The target was UPF0434 protein C7450_105185, from Pseudomonadota.

Target sequence: MTNEPTSPANPASDEPSVAEGTRVDPKLLEILVCPLTKANLEYDAARQELISRPAKLAYPIRDGIPIMLPEEARSIE

Starting antibody Fv, numbered sequentially along each chain: VH: QVQLVQSGAEVKKPGASVKVSCKAFGYTFTDSVIHWVRQAPGQGLEWVGWIDPEDGYTRYAQKFQGRVTMTRDTSISTAYMELSRLRSDDTAVYYCARYLLSRSGEEDWYWGQGTMVTVSS VL: DIQMTQSPSSVSASVGDRVTIACQASQSVNNYLNWYQQRPGKAPQLLIYKASNLHSGVPSRFSGSGSGTDFTLTINSLQPEDFATYYCQQLFNPPFTFGGGTKLEIK

All structures and binding effects were predicted from computer-modelled interfaces, not measured.

The first variant was heavy G56Y/R59K. Heavy Gly56 had no consistent target contact, and heavy Arg59 only grazed target Glu20, Gly21, Thr22, Asp63 and Gly64. Introducing the pair left predicted affinity about the same. Heavy Tyr56 found no partner, while heavy Lys59 formed a salt bridge with target Asp63. Contacts lost elsewhere, with target Glu20 and Arg23, may have offset that gain. The starting sequence remained the working design.

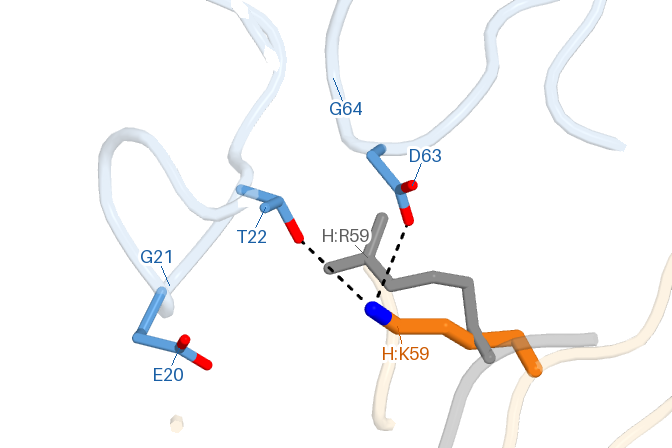
Heavy R59K is shown near target Glu20, Thr22 and Asp63, with the old side chain gray, the new one orange and target residues blue. Only one of the repeated predictions is pictured each time, with dashes for its possible hydrogen bonds; the text goes by what most predictions agree on, which may be fewer bonds.

Light F92I altered a residue that packed against target Pro26, Leu29 and Tyr43 and made a backbone hydrogen bond to that tyrosine. Between the working design and this variant, neither was predicted to bind better, so the mutation was not kept. Light Ile92 retained the hydrogen bond and the Pro26 contact, suggesting that a smaller hydrophobic side chain could suffice.

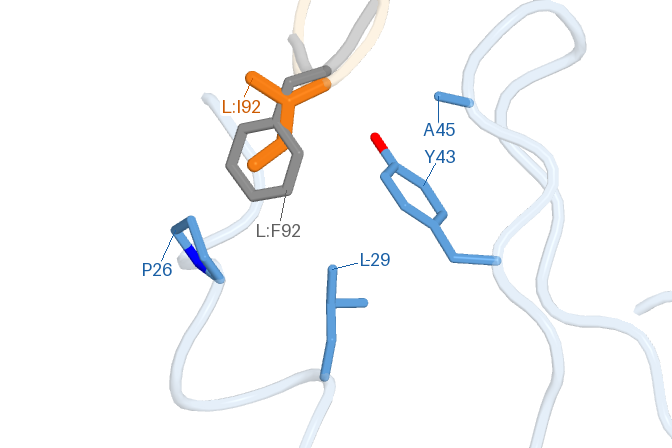
Light F92I is shown with target Pro26, Leu29, Tyr43 and Ala45.

Heavy L101N replaced a CDR-H3 leucine that rested against target Asp44. The predicted result was a regression from the working design. No reliable binding pose emerged, so new contacts could not be assigned. Asparagine is close to leucine in size but polar, which suggested that nonpolar packing mattered here.

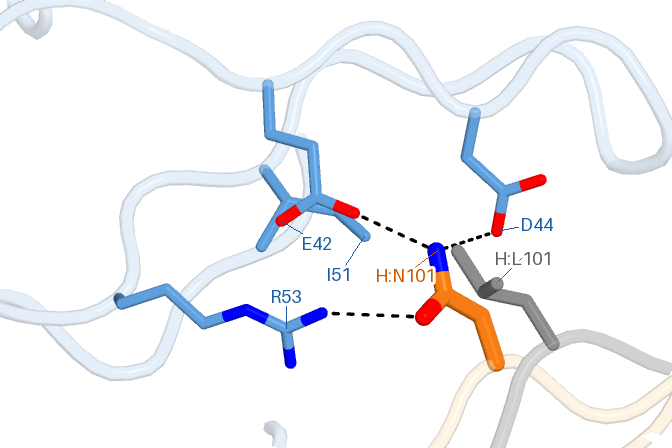
Heavy L101N is shown with target Glu42, Asp44, Ile51 and Arg53.

Heavy D52E lengthened a CDR-H2 side chain that formed salt bridges with target Arg47 and Arg62 and lay near the like charge of target Glu49. The mutation was expected to improve binding, and it entered the working design. Heavy Glu52 kept the Arg47 bridge, lost the one to Arg62 and remained near Glu49. The pose shifted, and heavy Gln62 left target Glu20. The longer reach may have allowed a better fit around Arg47, although the contacts alone did not explain the gain.

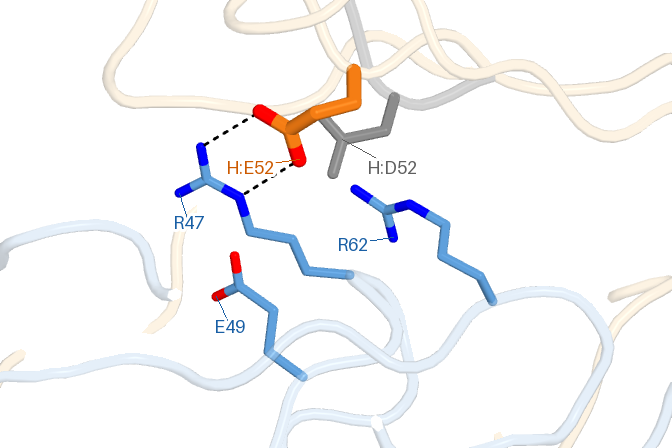
Heavy D52E is shown with target Arg47, Glu49 and Arg62.

Heavy G105A added a methyl group to a CDR-H3 residue that only brushed target Glu42. Introducing it lowered predicted affinity. Heavy Ala105 touched Glu42 just as lightly, so the contacts offered no explanation. The loop may have needed the backbone freedom of glycine.

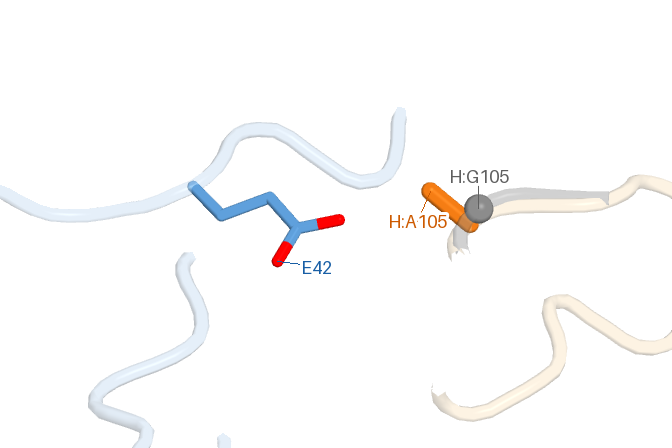
Heavy G105A is shown near target Glu42, with the old binder superimposed on the new pose.

Heavy R59Q changed a CDR-H2 arginine that now packed against target Thr22 and hydrogen-bonded to its backbone and side chain. Of the two designs, the better predicted binder was the variant, which was carried forward. Heavy Gln59 only skimmed target Thr22 and Gln48, but heavy Arg103 gained a backbone hydrogen bond to target Arg53. The benefit may therefore have been indirect, with the shorter, neutral side chain letting CDR-H3 settle against the target.

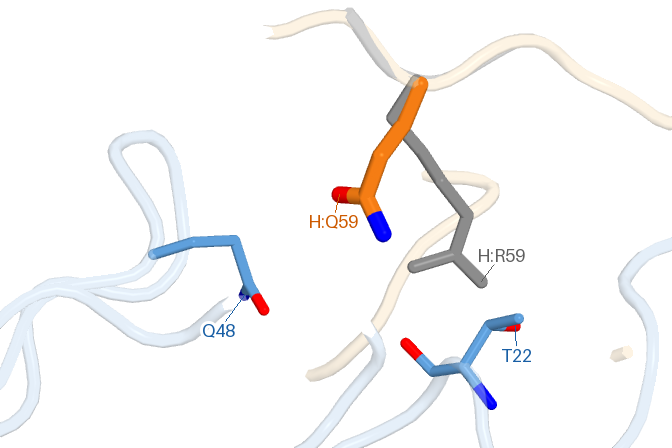
Heavy R59Q is shown near target Thr22 and Gln48, with the old binder superimposed on the new pose.

Heavy L101E/light P94A changed both the leucine lying against target Asp44 and a CDR-L3 proline whose backbone hydrogen-bonded to target Arg23. The prediction was a large regression from the working design, with no dependable pose. Repulsion between the new glutamate and Asp44 was plausible, as was a loosening of the light-chain loop, but the effects could not be separated.

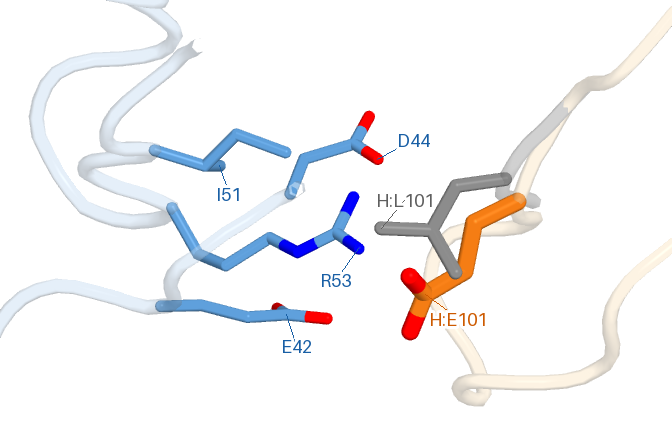
Heavy L101E is overlaid on the earlier pose, near target Glu42, Asp44, Ile51 and Arg53.

Heavy Y57F/light P94E changed that proline along with a CDR-H2 tyrosine that packed against target Arg62 and hydrogen-bonded to the backbone of target Asp63. The pair was expected to weaken binding greatly, and the complex could not be modelled with confidence. Losing the tyrosine hydroxyl, exchanging a rigid proline for a flexible acid, or both could have been responsible.

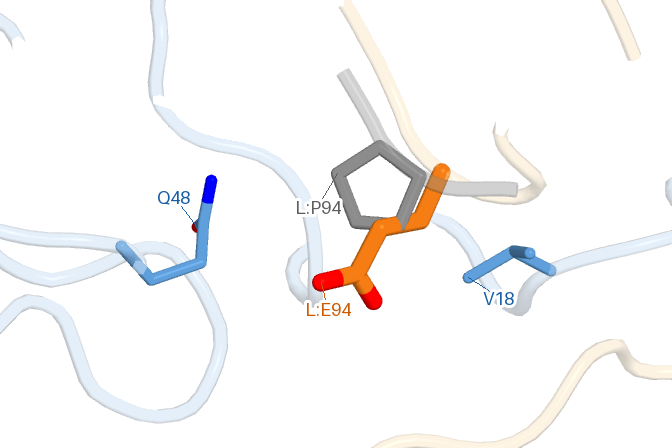
Light P94E is overlaid on the earlier pose, near target Val18 and Gln48.

Next came heavy R103K/light Y32T. Heavy Arg103 had its backbone hydrogen bond to target Arg53, and also packed against target Glu77 and bonded to its backbone. Light Tyr32, in CDR-L1, lay against target Tyr43 and Ala45 and hydrogen-bonded to the Tyr43 backbone. Introducing the pair lowered computed affinity. Heavy Lys103 kept the Arg53 bond and gained a salt bridge with Glu77, but light Thr32 made no lasting contact, and CDR-L3 lost contacts with target Leu29 and Val24. Removing the aromatic ring seemed the likelier cause, though it was not tested alone.

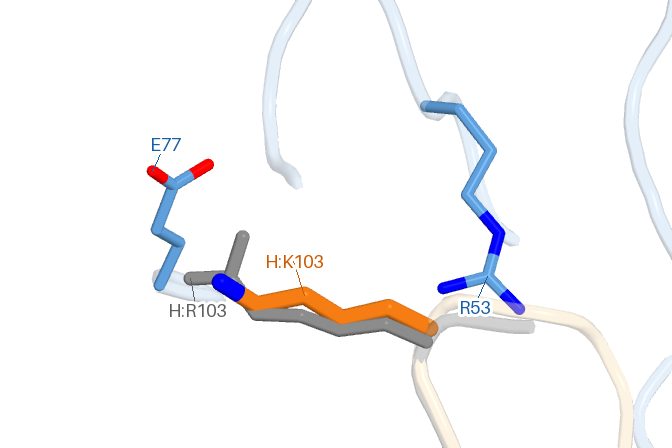
Heavy R103K is shown with target Arg53 and Glu77.

Heavy V33A/R103S shortened the same arginine and a CDR-H1 valine that packed against target Arg47. Of the working design and this variant, the variant was predicted to bind better, and both mutations were kept. Heavy Ala33 still met Arg47, whereas heavy Ser103 only grazed target Arg53 and no longer reached target Glu77. The arginine's contacts thus appeared dispensable, but no new contact explained the gain, and neither mutation could be credited alone.

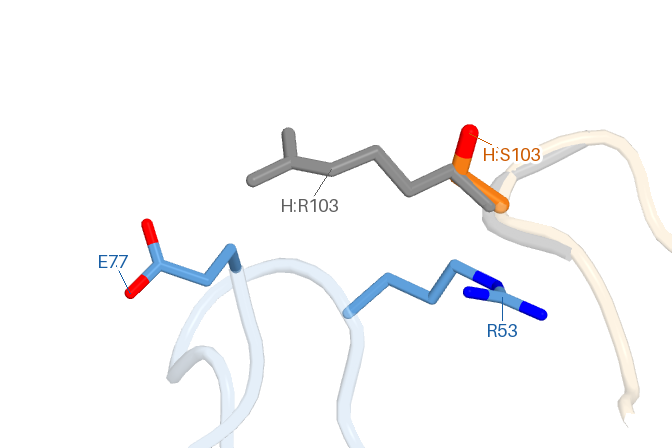
Heavy R103S is shown with target Arg53 and Glu77.

Heavy Y99R/light F92N replaced two aromatic residues. Heavy Tyr99, in CDR-H3, hydrogen-bonded to target Asp44 and packed against it, Ala46 and Arg47, while light Phe92 covered target Pro26, Leu29 and Tyr43. The computed result was a steep decline from the working design, without a credible pose. An arginine might have been repelled by Arg47, and an asparagine would probably have covered the hydrophobic patch poorly.

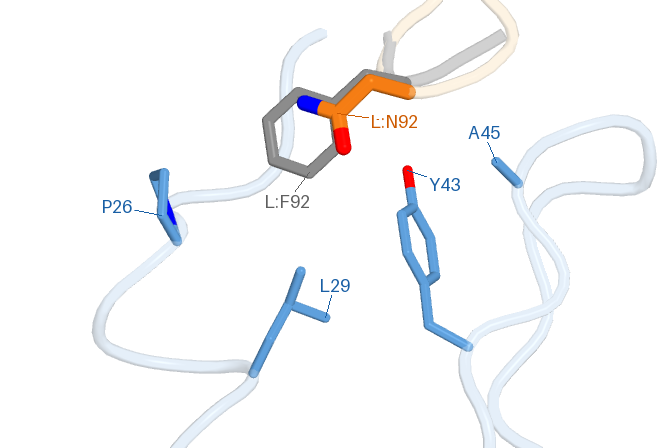
Light F92N is overlaid on the earlier pose, near target Pro26, Leu29, Tyr43 and Ala45.

Light N30S altered a CDR-L1 residue with no persistent target contact. It was expected to leave binding essentially as it was, and was not adopted. Light Ser30 also stayed clear of the target, consistent with a position outside the interface.

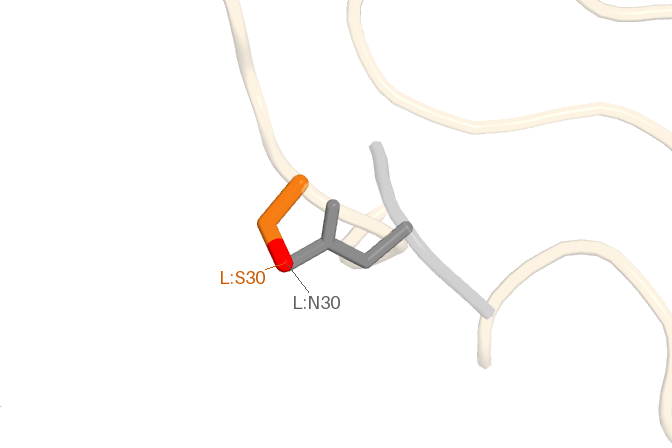
Light N30S is shown with no target residue close enough to be drawn.

Heavy L101K put a positive charge in place of the leucine beside target Asp44. Introducing it sharply lowered predicted affinity, and no trustworthy pose was found. Opposite charges do not guarantee a useful salt bridge, since the groups must align and repay the cost of shedding water. As with asparagine and glutamate, loss of the leucine's nonpolar packing was a plausible cause.

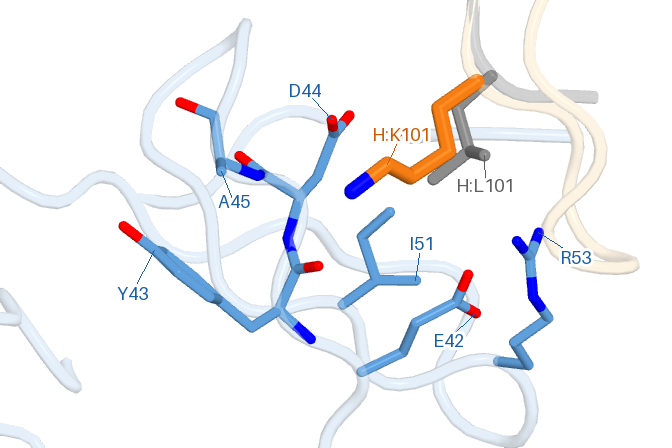
Heavy L101K is overlaid on the earlier pose, near target Glu42, Asp44, Ile51 and Arg53.

Heavy E107Q/light N93T changed a CDR-H3 glutamate with no regular partner and a CDR-L3 asparagine that packed against target Arg23 and hydrogen-bonded to target Tyr43. Of the two designs, the better predicted binder was the working design. Neither new residue held a target contact. Heavy Leu101 gained packing with target Glu42, but heavy Tyr57 lost its bond to the target Asp63 backbone, and light Tyr32 lost its bond to the Tyr43 backbone and its packing with target Ala45. Either mutation might have unsettled the neighboring loops.

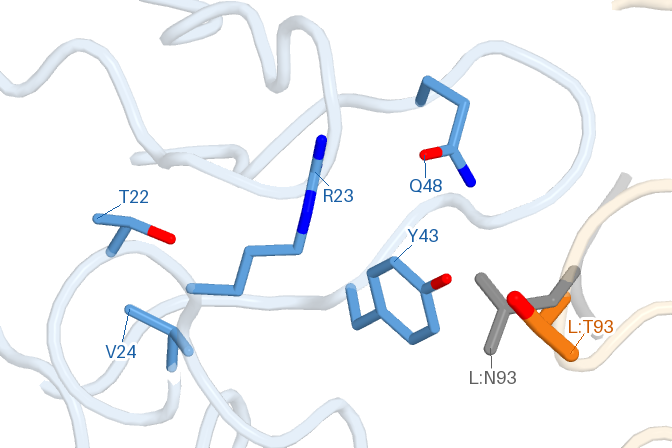
Light N93T is shown with target Arg23, Val24 and Tyr43.

Heavy E52K/light N93T combined that light-chain mutation with a charge reversal at the glutamate that paired with target Arg47 near target Glu49. The prediction was a step back from the working design. Heavy Lys52 formed a salt bridge with Glu49. Arg47 lost its contacts with heavy Thr30, Asp31 and Ala33, engaging heavy Ser32 and Glu54 instead, and the latter now lay near the like charge of Glu49. Light Thr93 touched target Arg23 but lacked the bond to target Tyr43. These disruptions may have outweighed the new charge pairs.

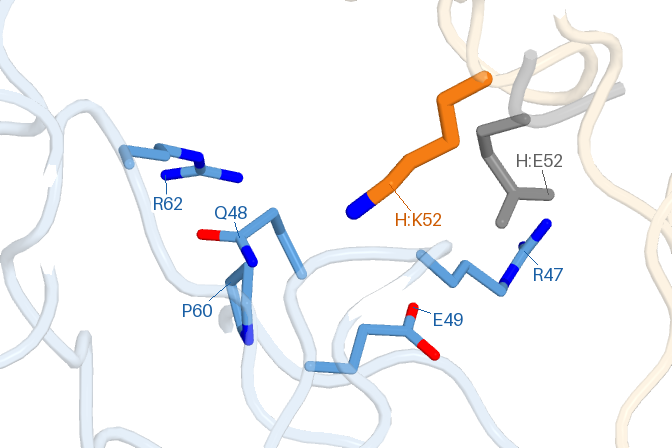
Heavy E52K is shown with target Arg47, Glu49 and Arg62.

Heavy E52W/Y99D replaced the glutamate paired with target Arg47 and the tyrosine lying across target Asp44, Ala46 and Arg47. The pair was expected to weaken binding severely, and the pose was left uncertain. Tryptophan could not supply the salt bridge and may have crowded the site, while aspartate would have traded aromatic packing for a negative charge near Asp44.

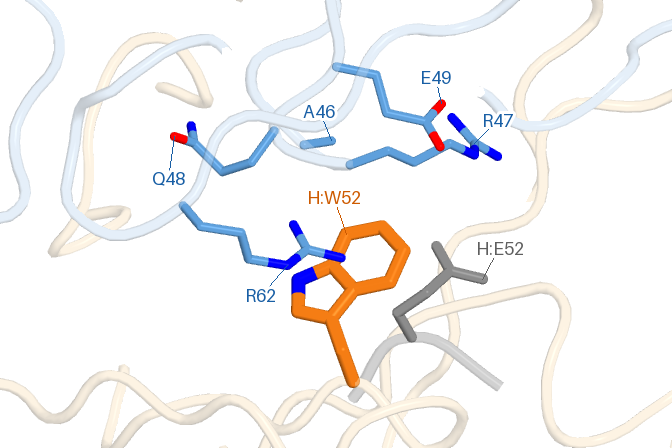
Heavy E52W is shown with target Ala46, Arg47, Glu49 and Arg62.

Heavy L101R/S103Y enlarged two CDR-H3 residues, the leucine against target Asp44 and the serine that brushed target Arg53. Introducing them greatly lowered modelled affinity and yielded no reliable pose. The tyrosine's share was unknown, but the result fitted the pattern of the other polar or charged replacements for heavy Leu101.

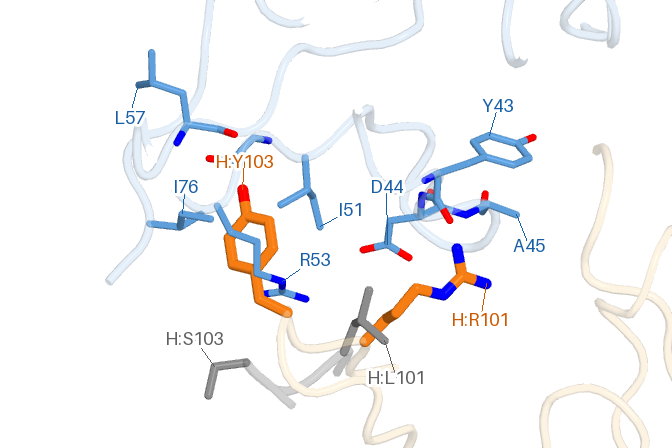
Heavy L101R/S103Y is overlaid on the earlier pose, near target Asp44, Ile51, Arg53 and Ile76.

Heavy W50Y/Y57F exchanged two CDR-H2 aromatics. Heavy Trp50 packed against target Arg47 and Gln48, while heavy Tyr57 lay against target Arg62 and hydrogen-bonded to the backbone and side chain of target Asp63. Between this variant and the working design, predicted binding favored the working design. Heavy Tyr50 made only glancing contacts, and heavy Phe57 kept its packing but lost the hydrogen bonds. Light Tyr32 and Asn93 also lost their bonds to target Tyr43, although heavy Leu101 gained contact with target Glu42. Both the smaller ring and the missing hydroxyl may have contributed.

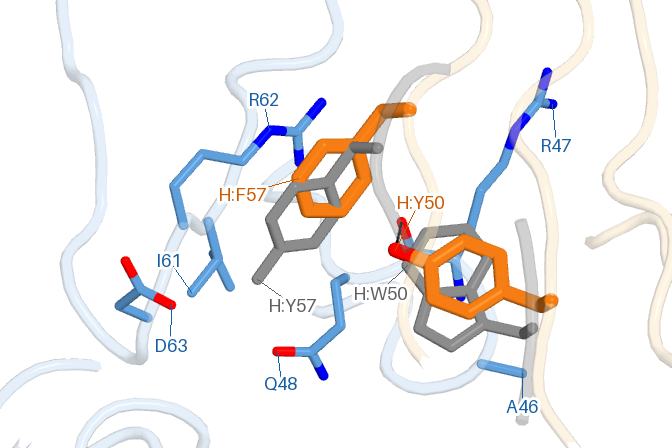
Heavy W50Y/Y57F is shown with target Arg47, Gln48, Arg62 and Asp63.

The best design overall carried heavy V33A/D52E/R59Q/R103S and an unchanged light chain. It was predicted to bind far better than the starting antibody, through a confidently modelled interface.

Final sequence: VH: QVQLVQSGAEVKKPGASVKVSCKAFGYTFTDSAIHWVRQAPGQGLEWVGWIEPEDGYTQYAQKFQGRVTMTRDTSISTAYMELSRLRSDDTAVYYCARYLLSSSGEEDWYWGQGTMVTVSS VL: DIQMTQSPSSVSASVGDRVTIACQASQSVNNYLNWYQQRPGKAPQLLIYKASNLHSGVPSRFSGSGSGTDFTLTINSLQPEDFATYYCQQLFNPPFTFGGGTKLEIK

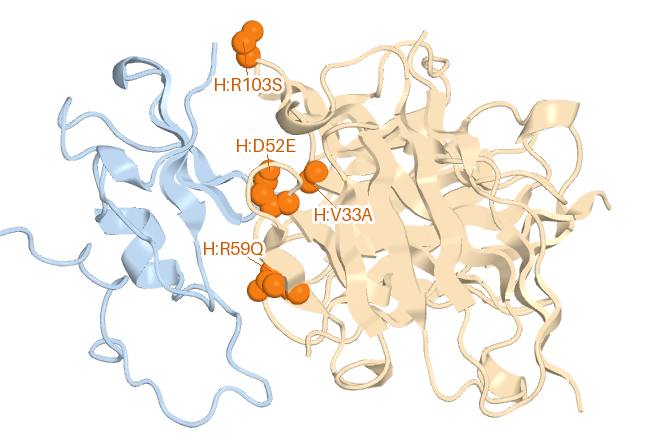
The final complex is shown with the target pale blue, the binder pale orange and the side chains that differ from the start as orange spheres.

The predictions favored a binder that enclosed the target segment from Tyr43 to Gln48, especially Arg47. That arginine was held by the backbones of heavy Thr30 and Asp31, a small side chain at heavy 33, the rings of heavy Trp50 and Tyr99, and an acid at heavy 52, where glutamate was preferred to aspartate. Heavy His35 and Trp109 met target Ala46, and heavy Asp55 and Tyr57 engaged target Arg62 and Asp63. Around target Tyr43, the predictions favored keeping light Tyr32 and Asn93 and a hydrophobic residue at light 92, either phenylalanine or isoleucine. At the margins, they favored neutral glutamine over arginine at heavy 59, and serine at heavy 103 when paired with alanine at heavy 33.

The clearest change to avoid was a polar or charged replacement for heavy Leu101, despite its acidic neighbor on the target, and heavy Gly105 was also better retained. The predictions further argued against replacing heavy Trp50, Tyr57 and Tyr99 or light Tyr32, Asn93 and Pro94, although that evidence came only from paired mutations. Overall, they favored preserving the packing and hydrogen bonds around target Tyr43 and Arg47 over adding new salt bridges.